# A nanobody on the strands of a YbjN domain

The nanobody covers a surface of β-strands and adjoining loops on a YbjN domain-containing protein from Mycobacteriales, where nonpolar side chains lie among charged ones. All structures and binding outcomes here are computed predictions, not measurements.

Target: MSETTTAEELQARAGACLERYDVPVQVEDGGLGFQYDGALCSLRGVNLAPGLDVLTLTCVLAWDRPLKPQLHKRVAERNAGLQFGSITVIGHDKQADVILRYTFPAAGLDDEALATMLLLVLSGAGRARQGLLP

Starting binder: QVQLVEYGGGSVQAGGYLRLSCVASGSTITPNLMGWYRQAPGKERELVASITLGGDTKYADSVKGRFTISRDNAKNTVYLQMNSLKPEDTAVYYCAAIAISLGYFRYWGQGTQVTVSS

Backbone model:
Amino acid sequence: MSETTTAEELQARAGACLERYDVPVQVEDGGLGFQYDGALCSLRGVNLAPGLDVLTLTCVLAWDRPLKPQLHKRVAERNAGLQFGSITVIGHDKQADVILRYTFPAAGLDDEALATMLLLVLSGAGRARQGLLP
Amino acid sequence: QVQLVEYGGGSVQAGGYLRLSCVASGSTITPNLMGWYRQAPGKERELVASITLGGDTKYADSVKGRFTISRDNAKNTVYLQMNSLKPEDTAVYYCAAIAISLGYFRYWGQGTQVTVSS
Repeated sequence: MSETTTAEELQARAGACLERYDVPVQVEDGGLGFQYDGALCSLRGVNLAPGLDVLTLTCVLAWDRPLKPQLHKRVAERNAGLQFGSITVIGHDKQADVILRYTFPAAGLDDEALATMLLLVLSGAGRARQGLLP
Repeated sequence: QVQLVEYGGGSVQAGGYLRLSCVASGSTITPNLMGWYRQAPGKERELVASITLGGDTKYADSVKGRFTISRDNAKNTVYLQMNSLKPEDTAVYYCAAIAISLGYFRYWGQGTQVTVSS
């Protein structure tokens, strides 16, 4: 029989919350994969220390954008308005991907509070992505 | 570590077709995005086509209607069917992938030559 960690249990609770709000998730190596408002997202439960389980969100908000000063300016503007997480431009040759990351403790939240937090964080990611679209 | 290996490059005459494939291996990571890029001599590398884990596709305007991207998630393989090839399609074609389940990673293949003769 496999053992399930508290971090894996937190991740499963988050997945169930997302599915209840019509965000279907796919179990991936290390996390839950899904799309939200066009962003490519992964959510993973992580134990950082005894008694400290967190959810880690990674979103690709945009990919293959020309790596130009205008992109950095738009990302800085989106970062300035972002309540949850931070946005990074990661270059590959003359193009870039734009990544949002956010990590938050969630083990003590009941299911309704967890769902609310997830939707607030994802709504923020979706708005940030829309501000980066051409 | 994910390794991307391209297959199916070669030489064809204009109007011909080729099918490229790219196999992602070496990790338990399932890429969230896979795609094909190309670089012709003297030009910058450009996106040709991409496909998300959920099946959403994007194409460069220059290949719309002629090229089709697809993926087999069980095999971590992406395909590019290239029809109605033109001499301007001549390039090194690169496979690429983005995986975000264990943090952000972007991977590139070594490339495969496609040559289209008039």

Numbering runs sequentially along each chain, without an antibody scheme. Every change is made in the binder, and each mutant is built on and compared with the incumbent, the best design so far.

## The strands around target W63

The first mutant is I98L+I100F+R106N, in CDR3. I98 grazes target V60, W63 and D97, and I100 rests on target L40, C41, S42, T58 and V60. R106 forms salt bridges with target D64 and D97 and hydrogen-bonds to H92. I'd call this a heavy loser for predicted binding. L98 meets W63 and F100 keeps its predecessor's partners, but N106 offers only hydrogen bonds to H92 and D97. The lost charge is a plausible cause, though it is not isolated.

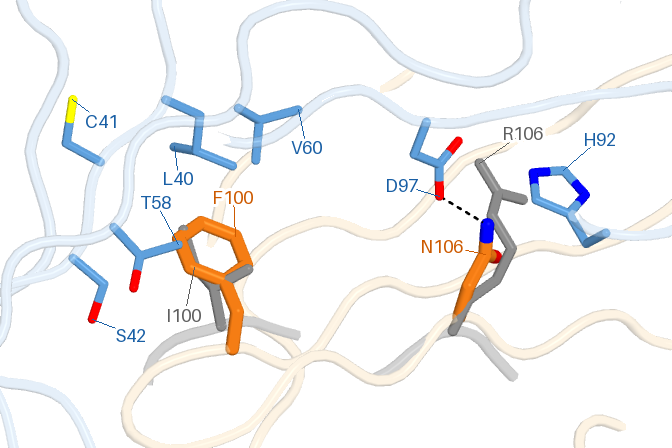
I100F and R106N near target L40, V60, H92 and D97, with old side chains gray, new ones orange and target residues blue. Throughout, dashed lines are the polar contacts of just the one model drawn; the text goes by what most predictions agree on, which may be fewer bonds.

I98V alone shortens the side chain that skims target V60, W63 and D97. This mutant is predicted to engage the target more strongly than the incumbent, and replaces it. V98 packs against W63, perhaps because a smaller branched residue lets the surfaces settle together.

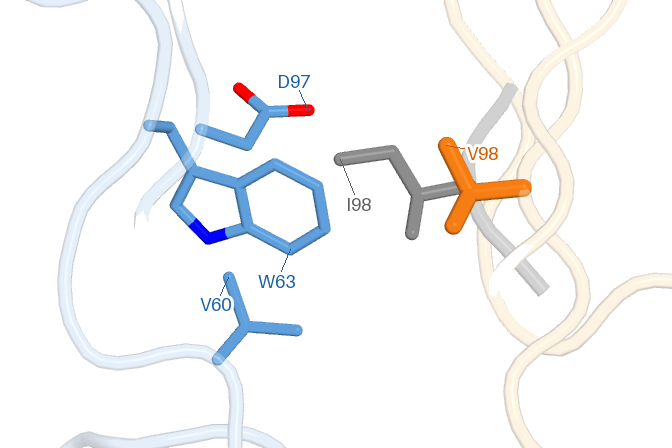
I98V beside target V60, W63 and D97.

L33F alters a CDR1 leucine lying against target W63. The mutant is expected to gain affinity and is carried forward. F33 has the same partner, so the contacts do not explain the gain, although aromatic packing may contribute.

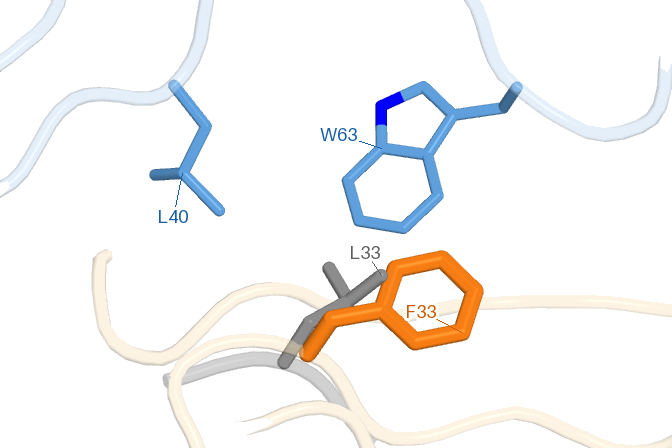
L33F with target L40 and W63.

## The acidic sites at target D97 and E28

Y104V replaces a CDR3 tyrosine that covers target I90, D97 and I99 and hydrogen-bonds to D97. It is one to drop: predicted binding is far worse. The model cannot place this binder reliably. Valine presumably lacks the reach and polar tip that suit this site.

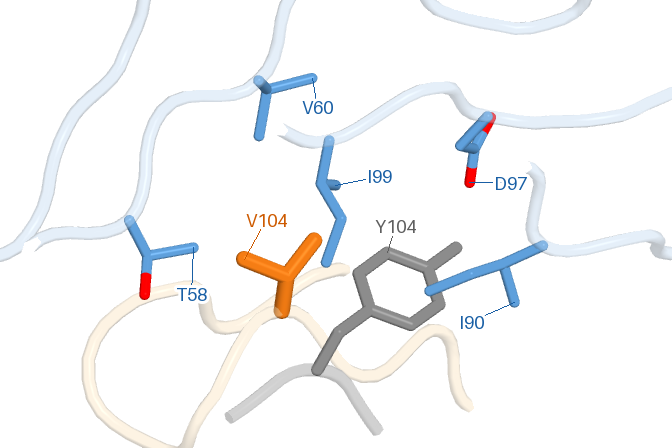
Y104V with target I90, D97 and I99.

In L53R+G103T+R106N, the original L53 touches target E28, G103 brushes target T58 and R101, and R106 pairs with target D64 and D97 while leaning on H92. I'd call the combination a loser by a wide predicted margin. No dependable pose emerges, so the cause is unclear, though R106N again accompanies a large loss.

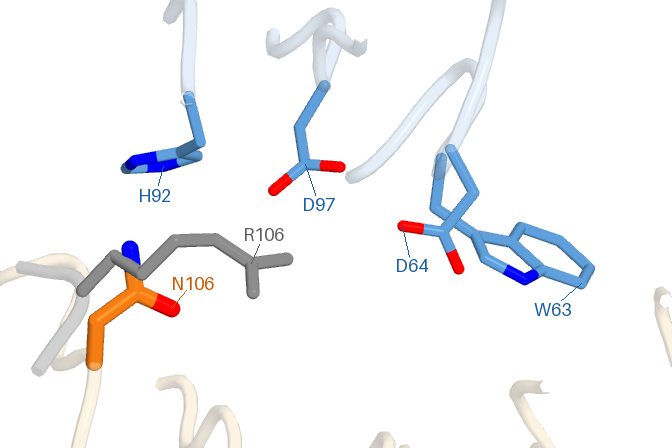
R106N with target W63, D64, H92 and D97.

N32K+L53S changes two neighbors of target E28: N32 hydrogen-bonds to it and L53 lies against it. The modelled mutant engages the target more strongly and becomes the incumbent. K32 forms a salt bridge with E28 and packs against target L40 and W63, while S53 only grazes L40. Lysine's charged tip and hydrocarbon stem seem suited to this mixed surface, but removing a leucine beside an acid may also help.

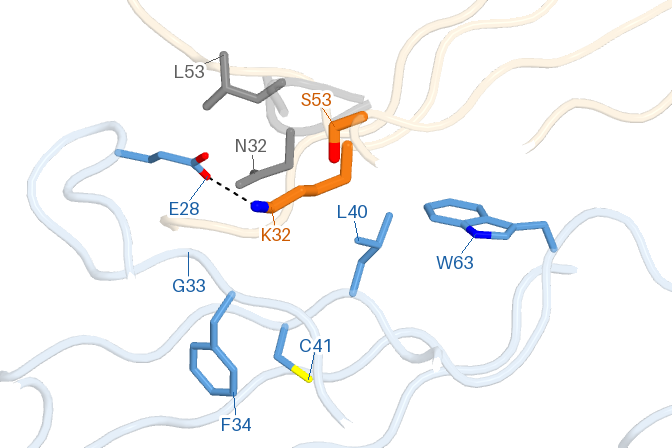
N32K and L53S near target E28, L40 and W63.

Y104L puts leucine where tyrosine spans target I90 and I99 and bonds to D97. The mutant is expected to lose a great deal of affinity. L104 still touches these residues but makes no hydrogen bond, which suggests that nonpolar contact alone is insufficient here.

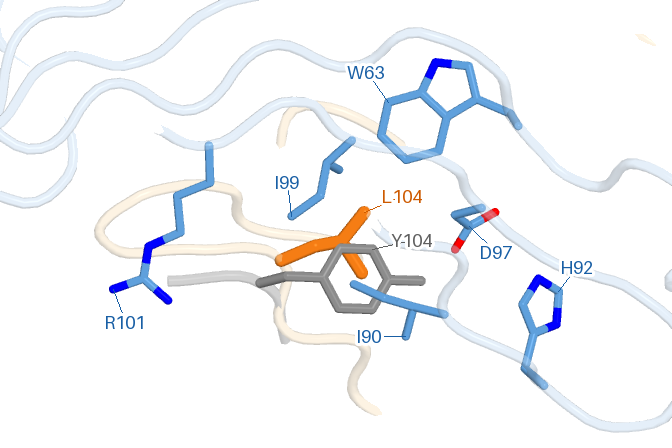
Y104L against target I90, D97 and I99.

R106L removes an arginine that now pairs with target D97 and both packs and hydrogen-bonds with H92. This is a discard, with far weaker predicted binding and no trustworthy pose. As a lone change, it shows that the model depends on this arginine, probably for its charge and hydrogen bonding.

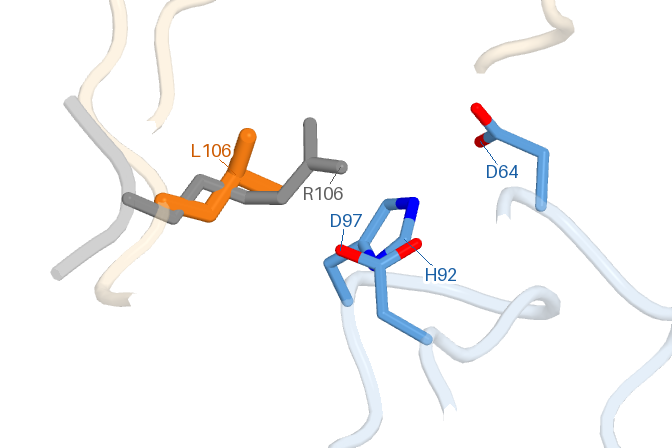
R106L, laid onto the earlier design's pose, with target D64, H92 and D97.

## The binder loops facing target D29 and R101

A99G trims a CDR3 alanine with no consistent target contact. I'd call it about neutral for predicted binding, and the incumbent stays. G99 also finds no partner, and a new salt bridge from binder E44 to target K94 brings no evident benefit.

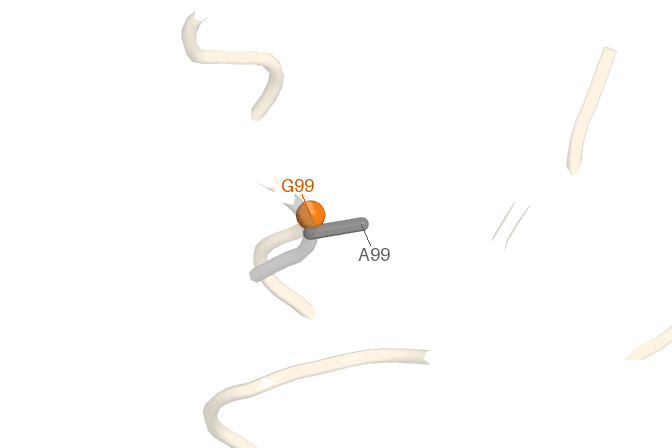
A99G, with no target residue close enough to be drawn.

T30K replaces a CDR1 threonine that hydrogen-bonds to target D29 through both backbone and side chain. In the model it engages about as strongly as the incumbent, and is not adopted. K30 keeps only the backbone bond and forms no salt bridge, so merely placing a positive charge near an acid appears insufficient.

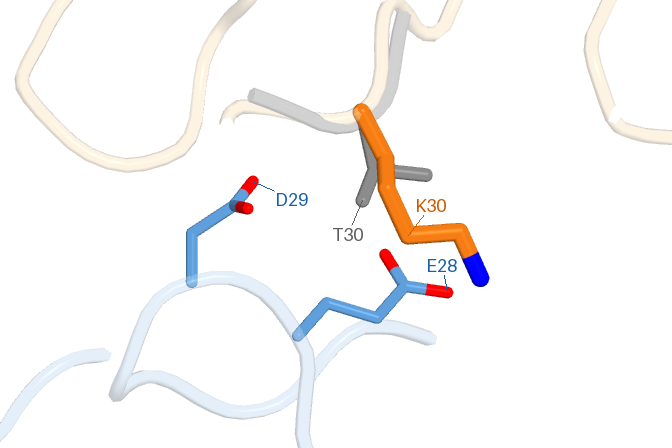
T30K beside target E28 and D29.

G103R+Y104W changes the glycine at the fringe of target R101 and the tyrosine on target I90, D97 and I99. Affinity is expected to fall sharply. R103 scarcely reaches R101, while W104 adds target V60 but loses the D97 hydrogen bond. Binder I100 also leaves target C41 and V60. The missing bond, crowding by the larger ring and repulsion between arginines could each contribute.

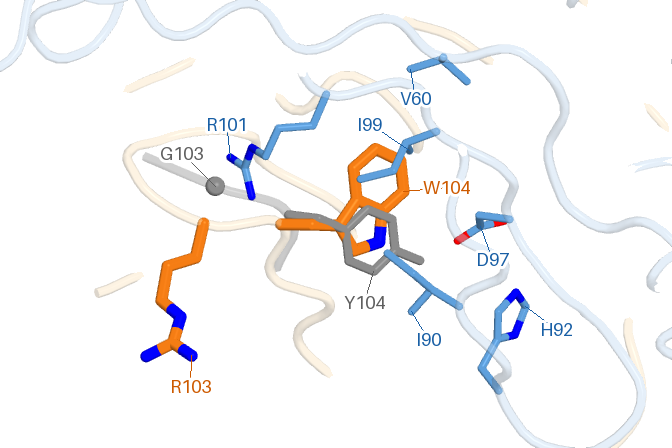
Y104W and G103R near target V60, D97, I99 and R101.

K58I+S101Y+Y104E alters the same tyrosine along with K58, which skims target W63 and D64, and S101, which hydrogen-bonds to target D29. It is one to drop, with far worse computed binding. The pose shifts: Y101 holds D29 and adds target G30, but I58 and E104 have no stable partners, and binder K32 loses its salt bridge. Repulsion between E104 and target D97 is a likely contributor.

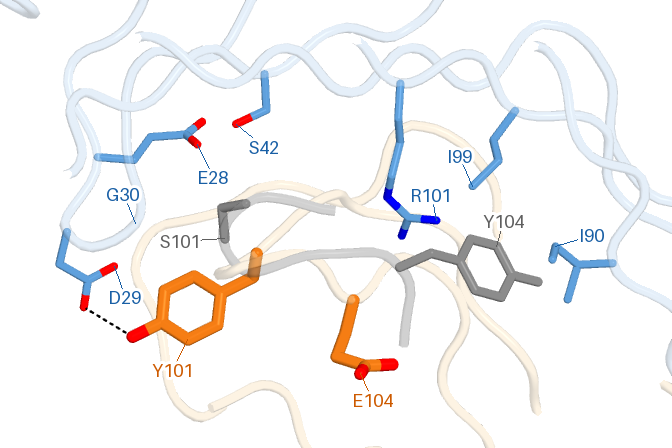
S101Y and Y104E with target D29, G30, I90 and I99.

## The face from target L40 to D64

G54L+V98F enlarges G54, which brushes target Q35 and L40, and V98, which sits against target W63. I'd call it a loser for predicted binding. L54 reaches target Q26 and Q35, and F98 spreads across target L40, V60 and W63, while binder I100 loses V60. The added bulk may displace better packing.

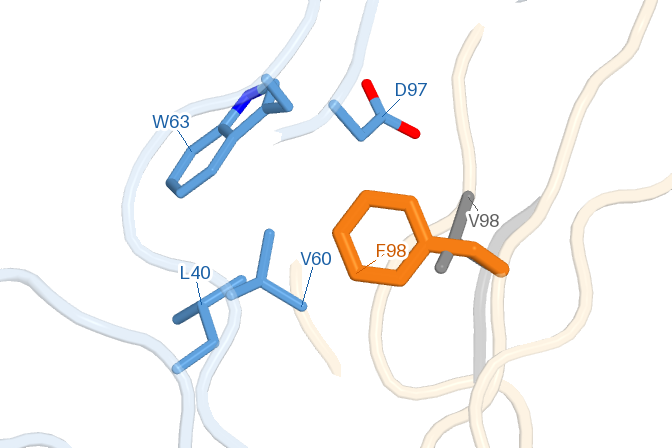
V98F among target L40, V60, W63 and D97.

P31F+F33L+T57I restores leucine where F33 meets target W63, and changes two residues with no lasting target contact. The mutant is predicted to engage more strongly and takes over as incumbent. L33 stays on W63, and F31 and I57 remain without steady partners. Elsewhere, binder K32 hydrogen-bonds to the backbone of target C41, binder S50 bonds to target D64, and binder L47 meets target Q95. An indirect adjustment of the loops is plausible, but no single change can take the credit.

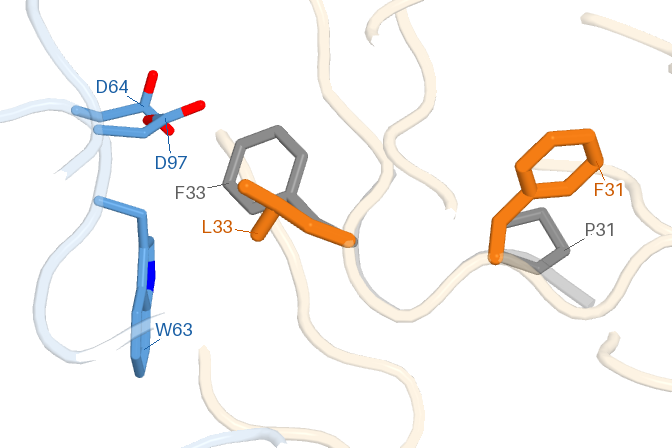
F33L and P31F with target W63, D64 and D97.

In T28D+K58I+I100L, the original T28 grazes target D29, K58 lies on target W63 and bonds to its backbone, and I100 covers target C41, S42, T58 and V60. The mutant is expected to keep roughly the same affinity, so the incumbent stands. D28 remains peripheral, I58 keeps the packing without the bond, and L100 touches target L40, C41 and V60. These sites seem tolerant, unless opposing effects cancel.

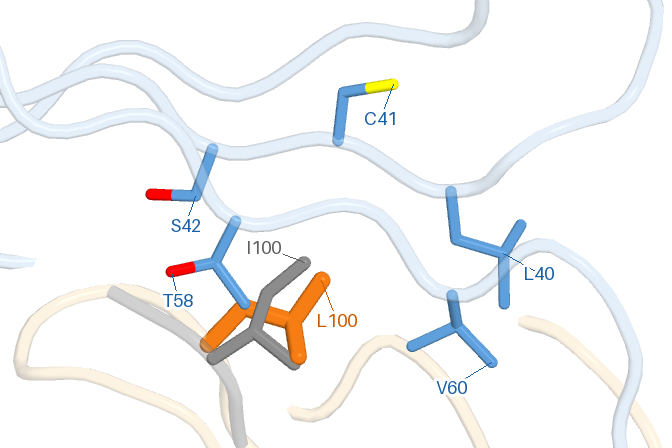
I100L over target L40, C41, S42, T58 and V60.

L33W exchanges the leucine against target W63 for tryptophan. This is a discard: modelled binding is worse. W33 still meets W63, but binder K32 loses its bond to target C41 and binder R45 its salt bridge to target D93. Since phenylalanine helps in an earlier background, the trouble may be the size of the indole more than its aromatic character.

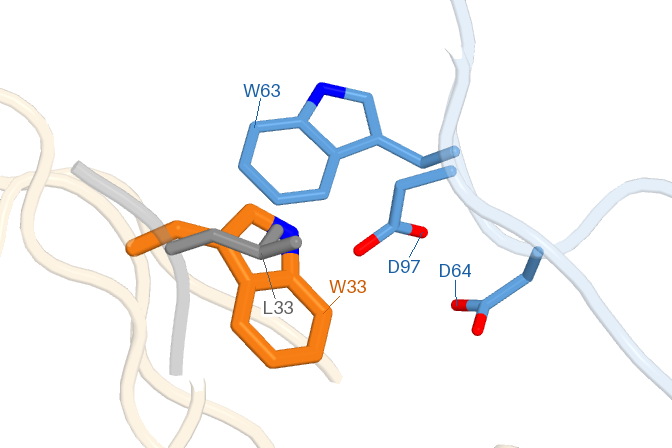
L33W beside target W63, D64 and D97.

S50Y+K58R+S101D changes residues that all make hydrogen bonds: S50 to target D64, K58 to the backbone of target W63, and S101 to target R44 and the E28 backbone. I'd call it a heavy loser in the prediction. Y50 turns to W63, R58 has no persistent contact, and D101 only skims target G30 and R44. Aspartate may be unwelcome near acidic target E28 and D29, though any of the changes could be responsible.

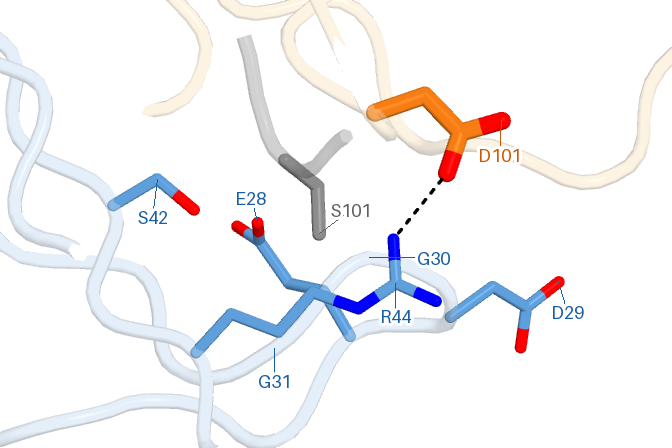
S101D near target E28, D29, G30 and R44.

## The whole interface

The best design carries P31F+N32K+L53S+T57I+I98V, with leucine restored at position 33. It is predicted to bind far better than the starting nanobody, through a confidently modelled interface.

Final binder: QVQLVEYGGGSVQAGGYLRLSCVASGSTITFKLMGWYRQAPGKERELVASITSGGDIKYADSVKGRFTISRDNAKNTVYLQMNSLKPEDTAVYYCAAVAISLGYFRYWGQGTQVTVSS

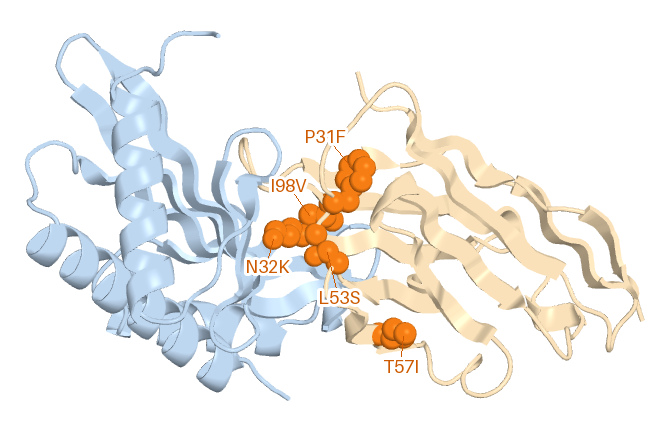
The final complex, with the target pale blue, the binder pale orange and side chains that differ from the start as orange spheres.

The predictions most clearly favor keeping binder Y104 and R106 around target D97. Tyrosine supplies a hydrogen bond along with a ring over target I90 and I99, and arginine supplies charge for target D64 and D97. Lysine at binder position 32 suits target E28, although its gain comes together with L53S.

On the nonpolar strands, the predictions favor moderate size in the binder: valine at 98, leucine or phenylalanine at 33 depending on background, and isoleucine or possibly leucine at 100. Small hydrogen-bonding residues at 50 and 101 appear useful, on evidence from combined changes only. The predictions disfavor replacing Y104, neutralizing R106, crowding target W63 with bulky rings and, less certainly, bringing acidic side chains at 101 or 104 toward the target's own acids.